# Mutating a minibinder against thioredoxin

The target was thioredoxin from Pentapetalae.

Target sequence: MQAVPIVTDATWESLVLKADGPVLVEFWAPWCGPCRMIHPVIGELAKQYDGKLKCFKLSTDDSPSIATQYGIRSIPTIMIFINGEKKDAVIGAVPKTTLIASIEKFL

Starting binder sequence: GLNFEKKDRKEYEKTMKELGKELKEIGLEEEYEKLKNAGYAEFIKEFRKVDELLYEIFGKEPTDESLAKVNRIQAKLNKIRDLLEKAQ

Structure prediction before any mutation:
Amino acid sequence: MQAVPIVTDATWESLVLKADGPVLVEFWAPWCGPCRMIHPVIGELAKQYDGKLKCFKLSTDDSPSIATQYGIRSIPTIMIFINGEKKDAVIGAVPKTTLIASIEKFL
Amino acid sequence: GLNFEKKDRKEYEKTMKELGKELKEIGLEEEYEKLKNAGYAEFIKEFRKVDELLYEIFGKEPTDESLAKVNRIQAKLNKIRDLLEKAQ
């Protein structure tokens, strides 16, 4: 089972802001079919980039504070963070190759 | 009531028609009819239902082609939501 761990309002600082190295976060919600379509792709990327990139999912339903802070208006939205700073955002259920291109900019 | 600026009404009508074509192609004509008659709050409810149906239709084995179709539909839904939000 490919598990991409959950990040929440409560764990955001420790898991994303204070992470060593790049972090990818998918903003999603349970009702979001297109989000669920890319979950296996994100799991594949987490495996492919193990040791180089940490991947998390944040539910905008469960963690509205962080979603509001980053101005999330559509989901899925995938953001890449480096040293606690947002470096990129990809909107939509995009192909794996599009996500790889975004990731590779920051490795 | 909805209060569209003239340019926004034209964009809303164009985008809604294009969305309708895409939804009908995948068997979601009933959902399109609900969307086109909705104000902002009801549109949000119907948008979420369409998102769930997109997963049911395409989610088991997505391809680059089906993801592109889903993204086009989502882009139109998001644009219409923004126009309705502005007009309410």

All structures were generated by a model, and all effects on binding were predicted from those structures, not measured.

## The target's Trp31 and Arg73

The first candidate was Arg48Leu + Asp82Glu. In the starting binder, which served as the incumbent, Arg48 on helix 3 lay against the target's Trp31, and Asp82 on helix 4 formed a salt bridge with the target's Arg73. The pair made a much poorer predicted binder. Leu48 still met Trp31, but Glu82 only grazed Arg73 despite keeping the charge, and the binder's Asn71 lost its hydrogen bond to the backbone of the target's Ala93. Either mutation could have been responsible.

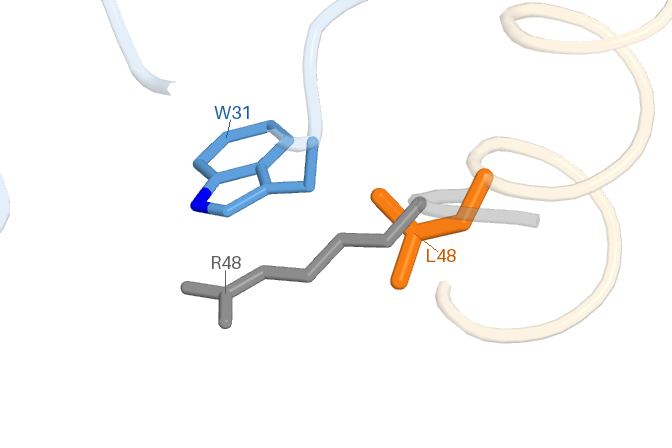
Arg48Leu beside the target's Trp31, with the old side chain in gray, the new one in orange and target residues in blue. Throughout, dashed lines are the polar contacts of just the one model drawn; a bond that most other predictions lack is treated as absent in the text.

Asp82Asn replaced the aspartate that paired with the target's Arg73 with a neutral residue of similar size. This candidate was expected to be a weaker binder. Asn82 hardly reached the arginine, which suggested that the charge mattered and that a similar shape could not make up for it.

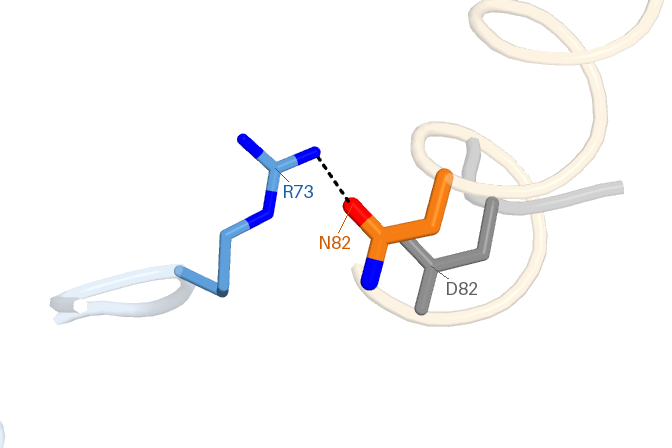
Asp82Asn near the target's Arg73.

Arg48Phe put an aromatic ring where the binder's arginine had rested on the target's Trp31. The mutation was predicted to destabilize the complex severely. Phe48 still touched the tryptophan, so contact alone was apparently insufficient. Arginine can lay its positive charge against an aromatic face, a cation–π interaction, and losing this was one plausible explanation.

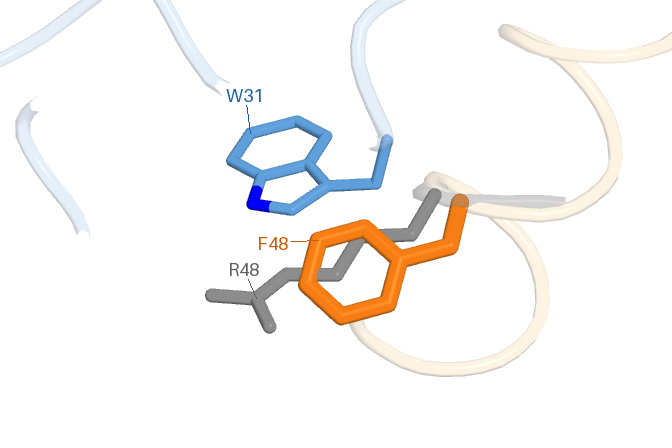
Arg48Phe beside the target's Trp31.

Asp82Gln offered a longer, neutral side chain in place of the salt-bridging partner of the target's Arg73. The predicted effect was negative. Gln82 made only marginal contact with the arginine, as asparagine and glutamate had. The pairing seemed to need both a negative charge and the short reach of aspartate.

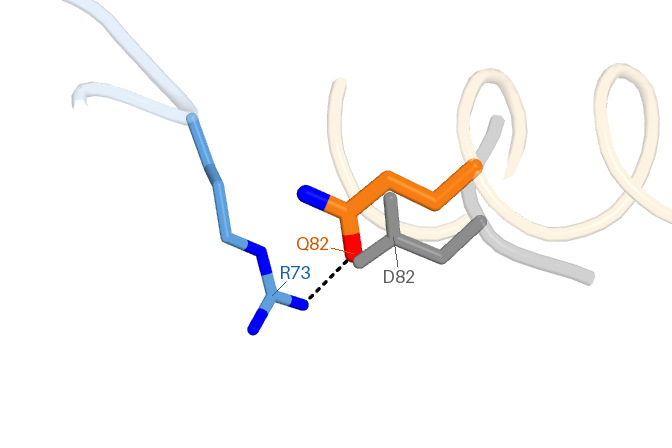
Asp82Gln near the target's Arg73.

Arg48Val + Phe58Leu shrank two side chains on helix 3, which had touched the target's Trp31 and Met37, respectively. The result was a far poorer predicted binder. Val48 stayed in contact with Trp31, while Leu58 all but lost Met37. Removing the arginine may have been enough, although thinner hydrophobic cover over the methionine could have added to the cost.

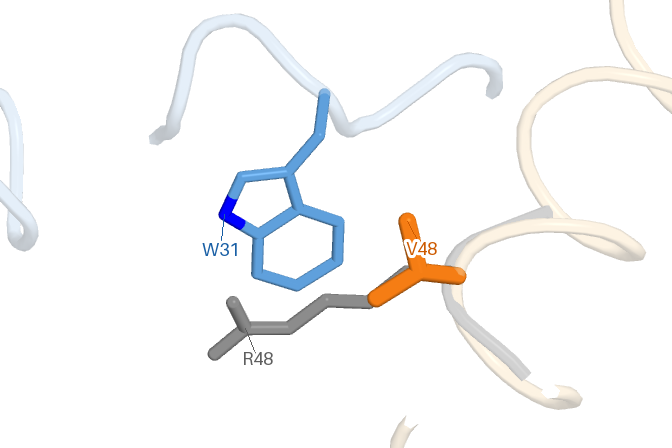
Arg48Val beside the target's Trp31.

Glu85Asp shortened the other acidic residue on helix 4 that formed a salt bridge with the target's Arg73. It was predicted to be harmless but no help, and the starting design remained the incumbent. Asp85 kept the bridge, so this position appeared less particular about length than position 82.

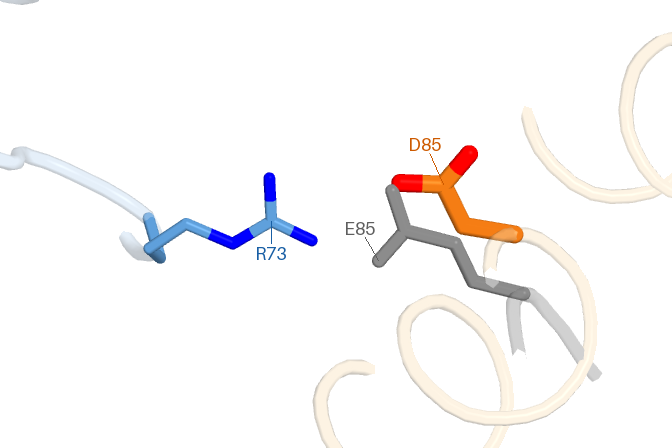
Glu85Asp near the target's Arg73.

## The binder's helix 3 and the loop after it

Phe43Tyr added a hydroxyl group to a helix 3 residue that had no consistent contact with the target. This candidate was a better predicted binder and became the incumbent. Tyr43 also stayed clear of the target. Elsewhere, the binder's Asp51 gained contact with the target's Trp31, and the binder's Pro62 drew away from the target's Met37. A small shift in how the helix sat was possible, but the contacts did not explain the gain.

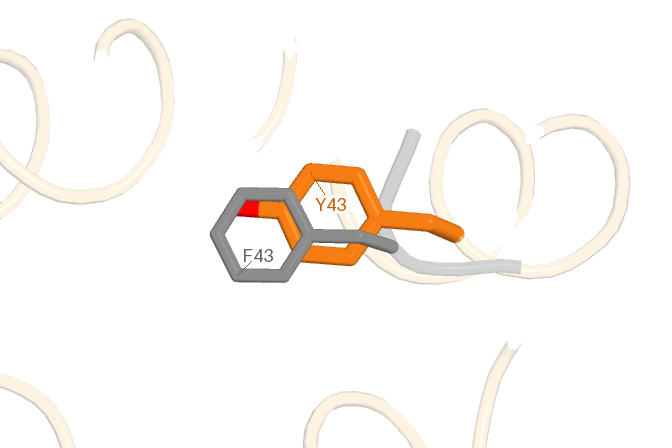
Phe43Tyr, with no target residue close enough to be drawn.

Next came Glu52Ser + Pro62Ile. In the incumbent, Glu52 on helix 3 leaned against the target's Trp31, and Pro62 in the following loop only brushed the target's Met37. The predicted effect was positive, and both mutations were carried forward. The backbone of Ser52 made a hydrogen bond with the backbone of Trp31, while Ile62 settled against Met37. A smaller residue may have let the main chains approach, and isoleucine offered a good hydrophobic partner for methionine, but the credit could not be divided.

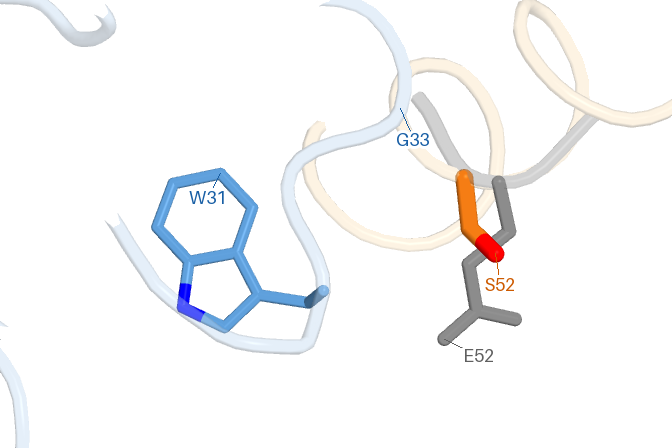
Glu52Ser with the target's Trp31 and Gly33.

## The target's backbone at Ala93 and Gly33

Leu67Gln introduced a polar side chain on helix 4, where leucine had touched the target's Ala93. It was predicted to be harmful. Gln67 nevertheless formed hydrogen bonds to the backbone of the target's Ala93 and Val94, and lay against Ala93 and Pro95. A polar group must give up bonds to water when it enters an interface, and the new bonds probably failed to repay that cost and the loss of leucine's hydrophobic surface.

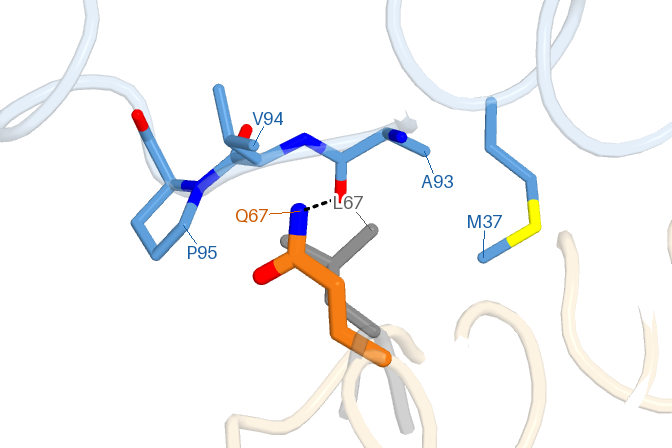
Leu67Gln among the target's Met37, Ala93, Val94 and Pro95.

Asp51Ser altered a helix 3 residue that touched the target's Trp31 and Pro34 and shared a backbone hydrogen bond with its Gly33. The candidate was expected to be a stronger binder, and it took over as the incumbent. Ser51 gave up Pro34 but kept the other contacts and added a side-chain hydrogen bond to the Gly33 backbone. The binder's Phe47 now reached Trp31, and its Asn78 formed a hydrogen bond with the target's Ser74, although its Gln74 lost contact with the target's Pro34 and Ile75. A small, neutral hydroxyl probably suited this close approach better than a partly buried charge.

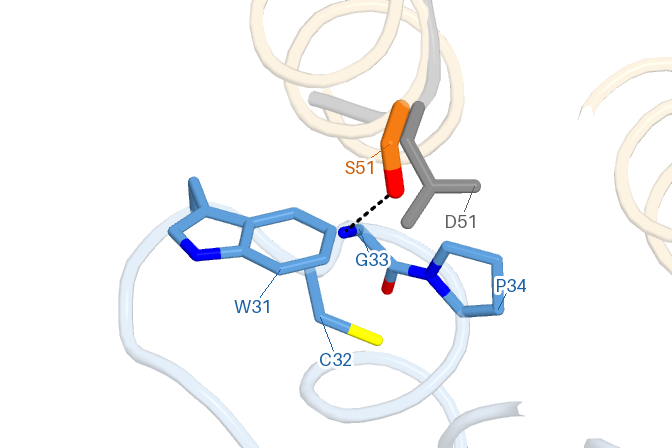
Asp51Ser beside the target's Trp31, Cys32, Gly33 and Pro34.

## The binder's helix 4 beside the target's Arg73 and Ser74

Asn78Ile put a hydrophobic residue in place of the asparagine that was hydrogen-bonded to the target's Ser74. The predicted effect was neutral, and the mutation was not kept. Ile78 rested against the serine, and the binder's Gln74 recovered its contacts with the target's Pro34 and Ile75. The original hydrogen bond was apparently replaceable, perhaps because these contacts offset its loss.

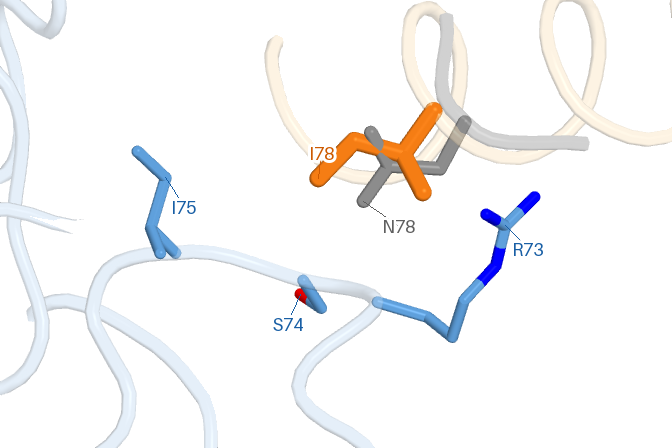
Asn78Ile beside the target's Arg73, Ser74 and Ile75.

Arg81Tyr removed a binder arginine that lay along the target's Arg73 and donated a hydrogen bond to its backbone, bringing like charges close together. The mutation was predicted to be very harmful. Tyr81 found no lasting partner on the target, and the bond between the binder's Asn78 and the target's Ser74 also disappeared. The arginine's contacts seemed to outweigh any repulsion, which the nearby acids at binder positions 82 and 85 may have softened.

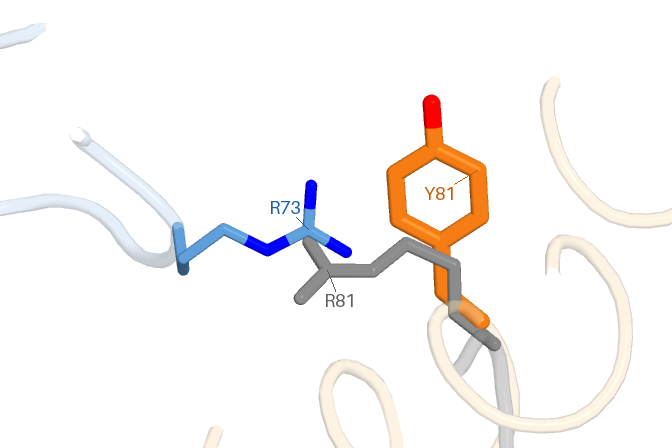
Arg81Tyr near the target's Arg73.

## The target's surface from Trp31 to Met37

Ile62Val trimmed one carbon from the loop residue that rested on the target's Met37. Predicted binding was essentially unchanged, so the incumbent kept its isoleucine. Val62 still reached the methionine, suggesting that either branched hydrophobic side chain could serve here.

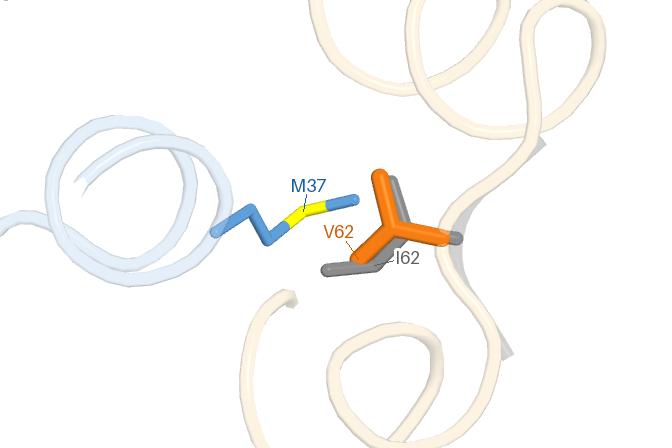
Ile62Val beside the target's Met37.

Arg48Asn + Ile62Glu changed the binder's arginine on the target's Trp31 and its isoleucine on the target's Met37. This candidate was expected to be a much weaker binder. Asn48 remained against the tryptophan, whereas Glu62 scarcely met the methionine, a poor partner for a charged group. The two effects could not be separated, but a neutral residue at position 48 had again accompanied a large predicted loss.

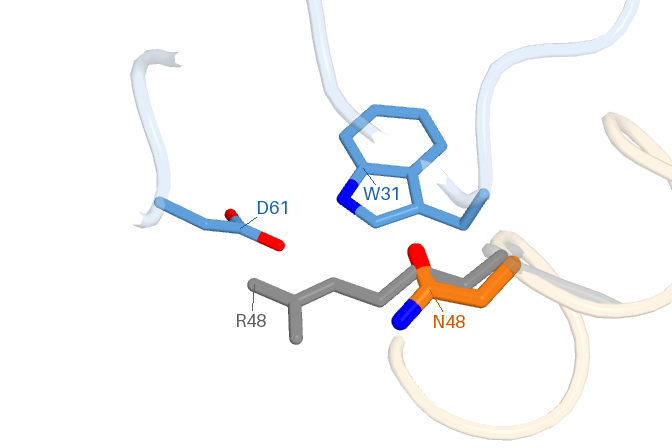
Arg48Asn with the target's Trp31 and Asp61.

Ser51Lys placed a long, positive side chain where serine had touched the target's Trp31 and bonded to the backbone of its Gly33. The predicted effect was strongly negative. Lys51 kept the Trp31 contact and the bond between backbones, and it reached the target's Pro34 and the backbone of its Ile75, but the side-chain bond to Gly33 was gone. With serine favored over both aspartate and lysine, the site seemed to prefer a small, uncharged residue.

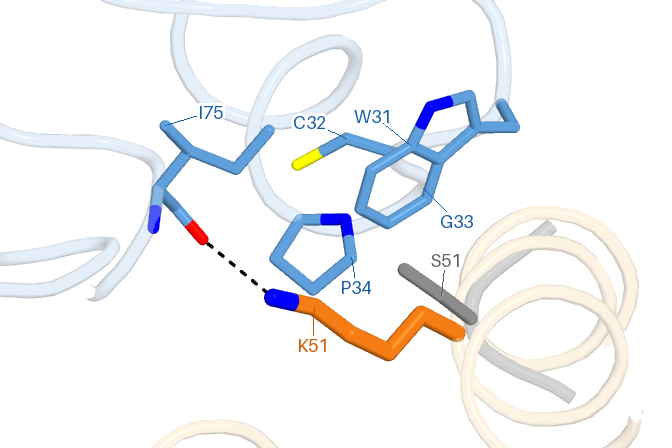
Ser51Lys among the target's Trp31, Cys32, Gly33, Pro34 and Ile75.

## The target's Trp31 and its loops at Arg73 and Ala93

Phe47Ile + Asn71Leu changed one residue on each interface helix. Phe47 had touched the target's Trp31, while Asn71 had lain against the target's Gly92 and Ala93 and formed a hydrogen bond to the Ala93 backbone. Together the mutations were predicted to destabilize the complex greatly. Ile47 no longer held contact with the target, and Leu71 touched Ala93 without bonding to it. Either loss could have accounted for the result.

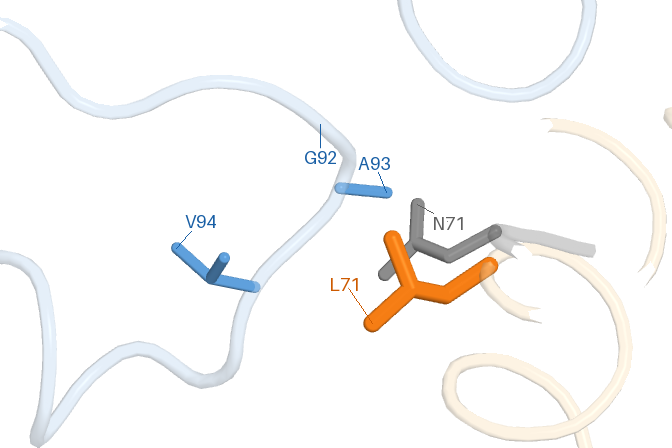
Asn71Leu beside the target's Gly92, Ala93 and Val94.

Arg81Phe exchanged the binder arginine that touched the target's Arg73 and bonded to its backbone for a nonpolar ring. It was a poorer predicted binder than the incumbent. Like tyrosine, Phe81 failed to engage the target, and the bond from the binder's Asn78 to the target's Ser74 was lost again. Both rings probably lacked the flexible reach needed here, though the contacts did not show why tyrosine had fared worse.

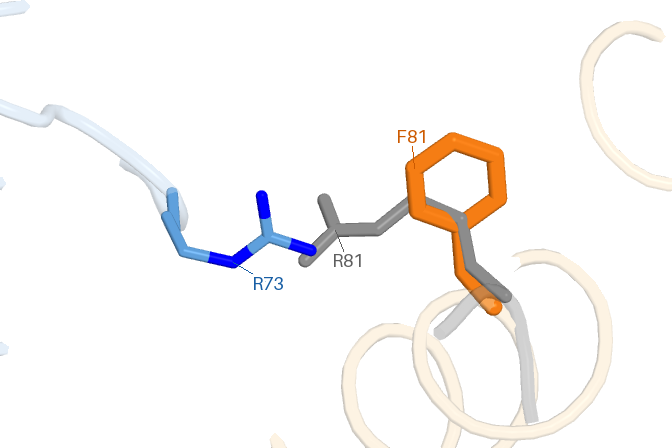
Arg81Phe near the target's Arg73.

Asn71Leu alone replaced the asparagine that met the target's Gly92 and Ala93 and bonded to the Ala93 backbone, with the binder's Phe47 left in place. This candidate was expected to be a far weaker binder. Leu71 touched the target's Pro34, Ile38, Pro76 and Ala93, but it could not make the hydrogen bond, and the binder's Leu67 lost its hold on Ala93 and Pro95. The added hydrophobic contact probably could not compensate for leaving a backbone group unpaired. This mutation was thus sufficient for a large predicted loss, while the effect of Phe47Ile remained unknown.

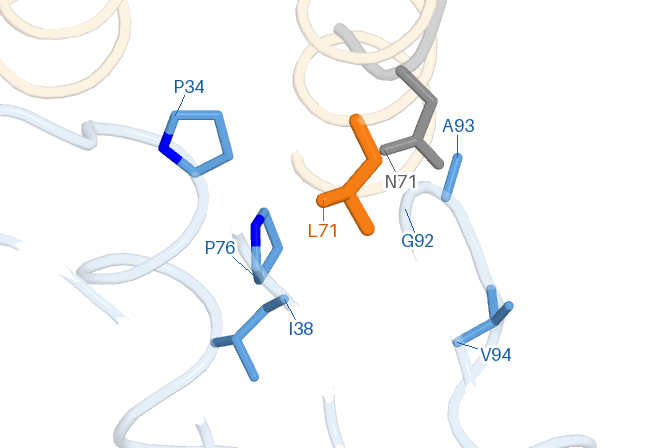
Asn71Leu among the target's Pro34, Ile38, Pro76, Gly92, Ala93 and Val94.

## The whole interface

The best design carried Phe43Tyr + Asp51Ser + Glu52Ser + Pro62Ile. It was a far better predicted binder than the starting design, and its interface was modelled with confidence.

Final binder sequence: GLNFEKKDRKEYEKTMKELGKELKEIGLEEEYEKLKNAGYAEYIKEFRKVSSLLYEIFGKEITDESLAKVNRIQAKLNKIRDLLEKAQ

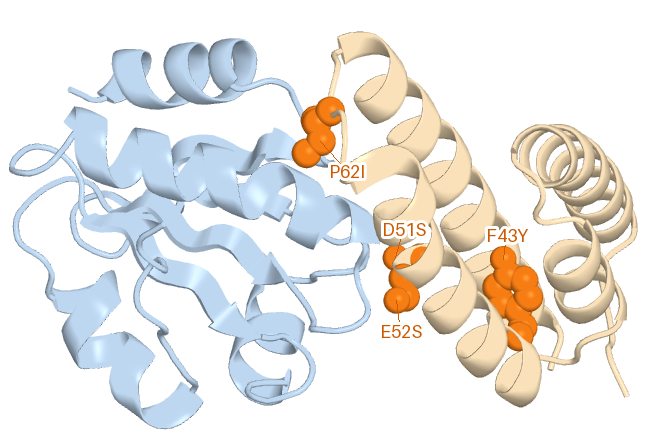
The final complex, with the target in pale blue, the binder in pale orange and side chains that differ from the start as orange spheres.

Around the target's Trp31 and Gly33, the predictions favored arginine at binder position 48 and a small, neutral serine at 51, with Phe47 and Ser52 alongside. Every candidate that replaced Arg48 fared much worse, although only phenylalanine was tested alone. Tyrosine was preferred to phenylalanine at 43, away from the interface, for reasons that stayed unclear.

The target's Pro34 and Met37 were covered by the binder's Leu54, Tyr55, Phe58, Ile62 and Val70, with valine equally acceptable at 62. At the target's Ala93, the predictions favored hydrophobic leucine at binder position 67 next to hydrogen-bonding asparagine at 71. At the target's Arg73, they favored arginine at binder position 81 and aspartate at 82, while 85 accepted either acid and 78 accepted asparagine or isoleucine.

The predictions argued against a charge at 51, an aromatic ring at 81, a neutral amide at 82, glutamine at 67 and leucine at 71. Reaching more target residues did not by itself improve predicted binding, and the better guide was whether a side chain's size and chemistry matched the surface it faced.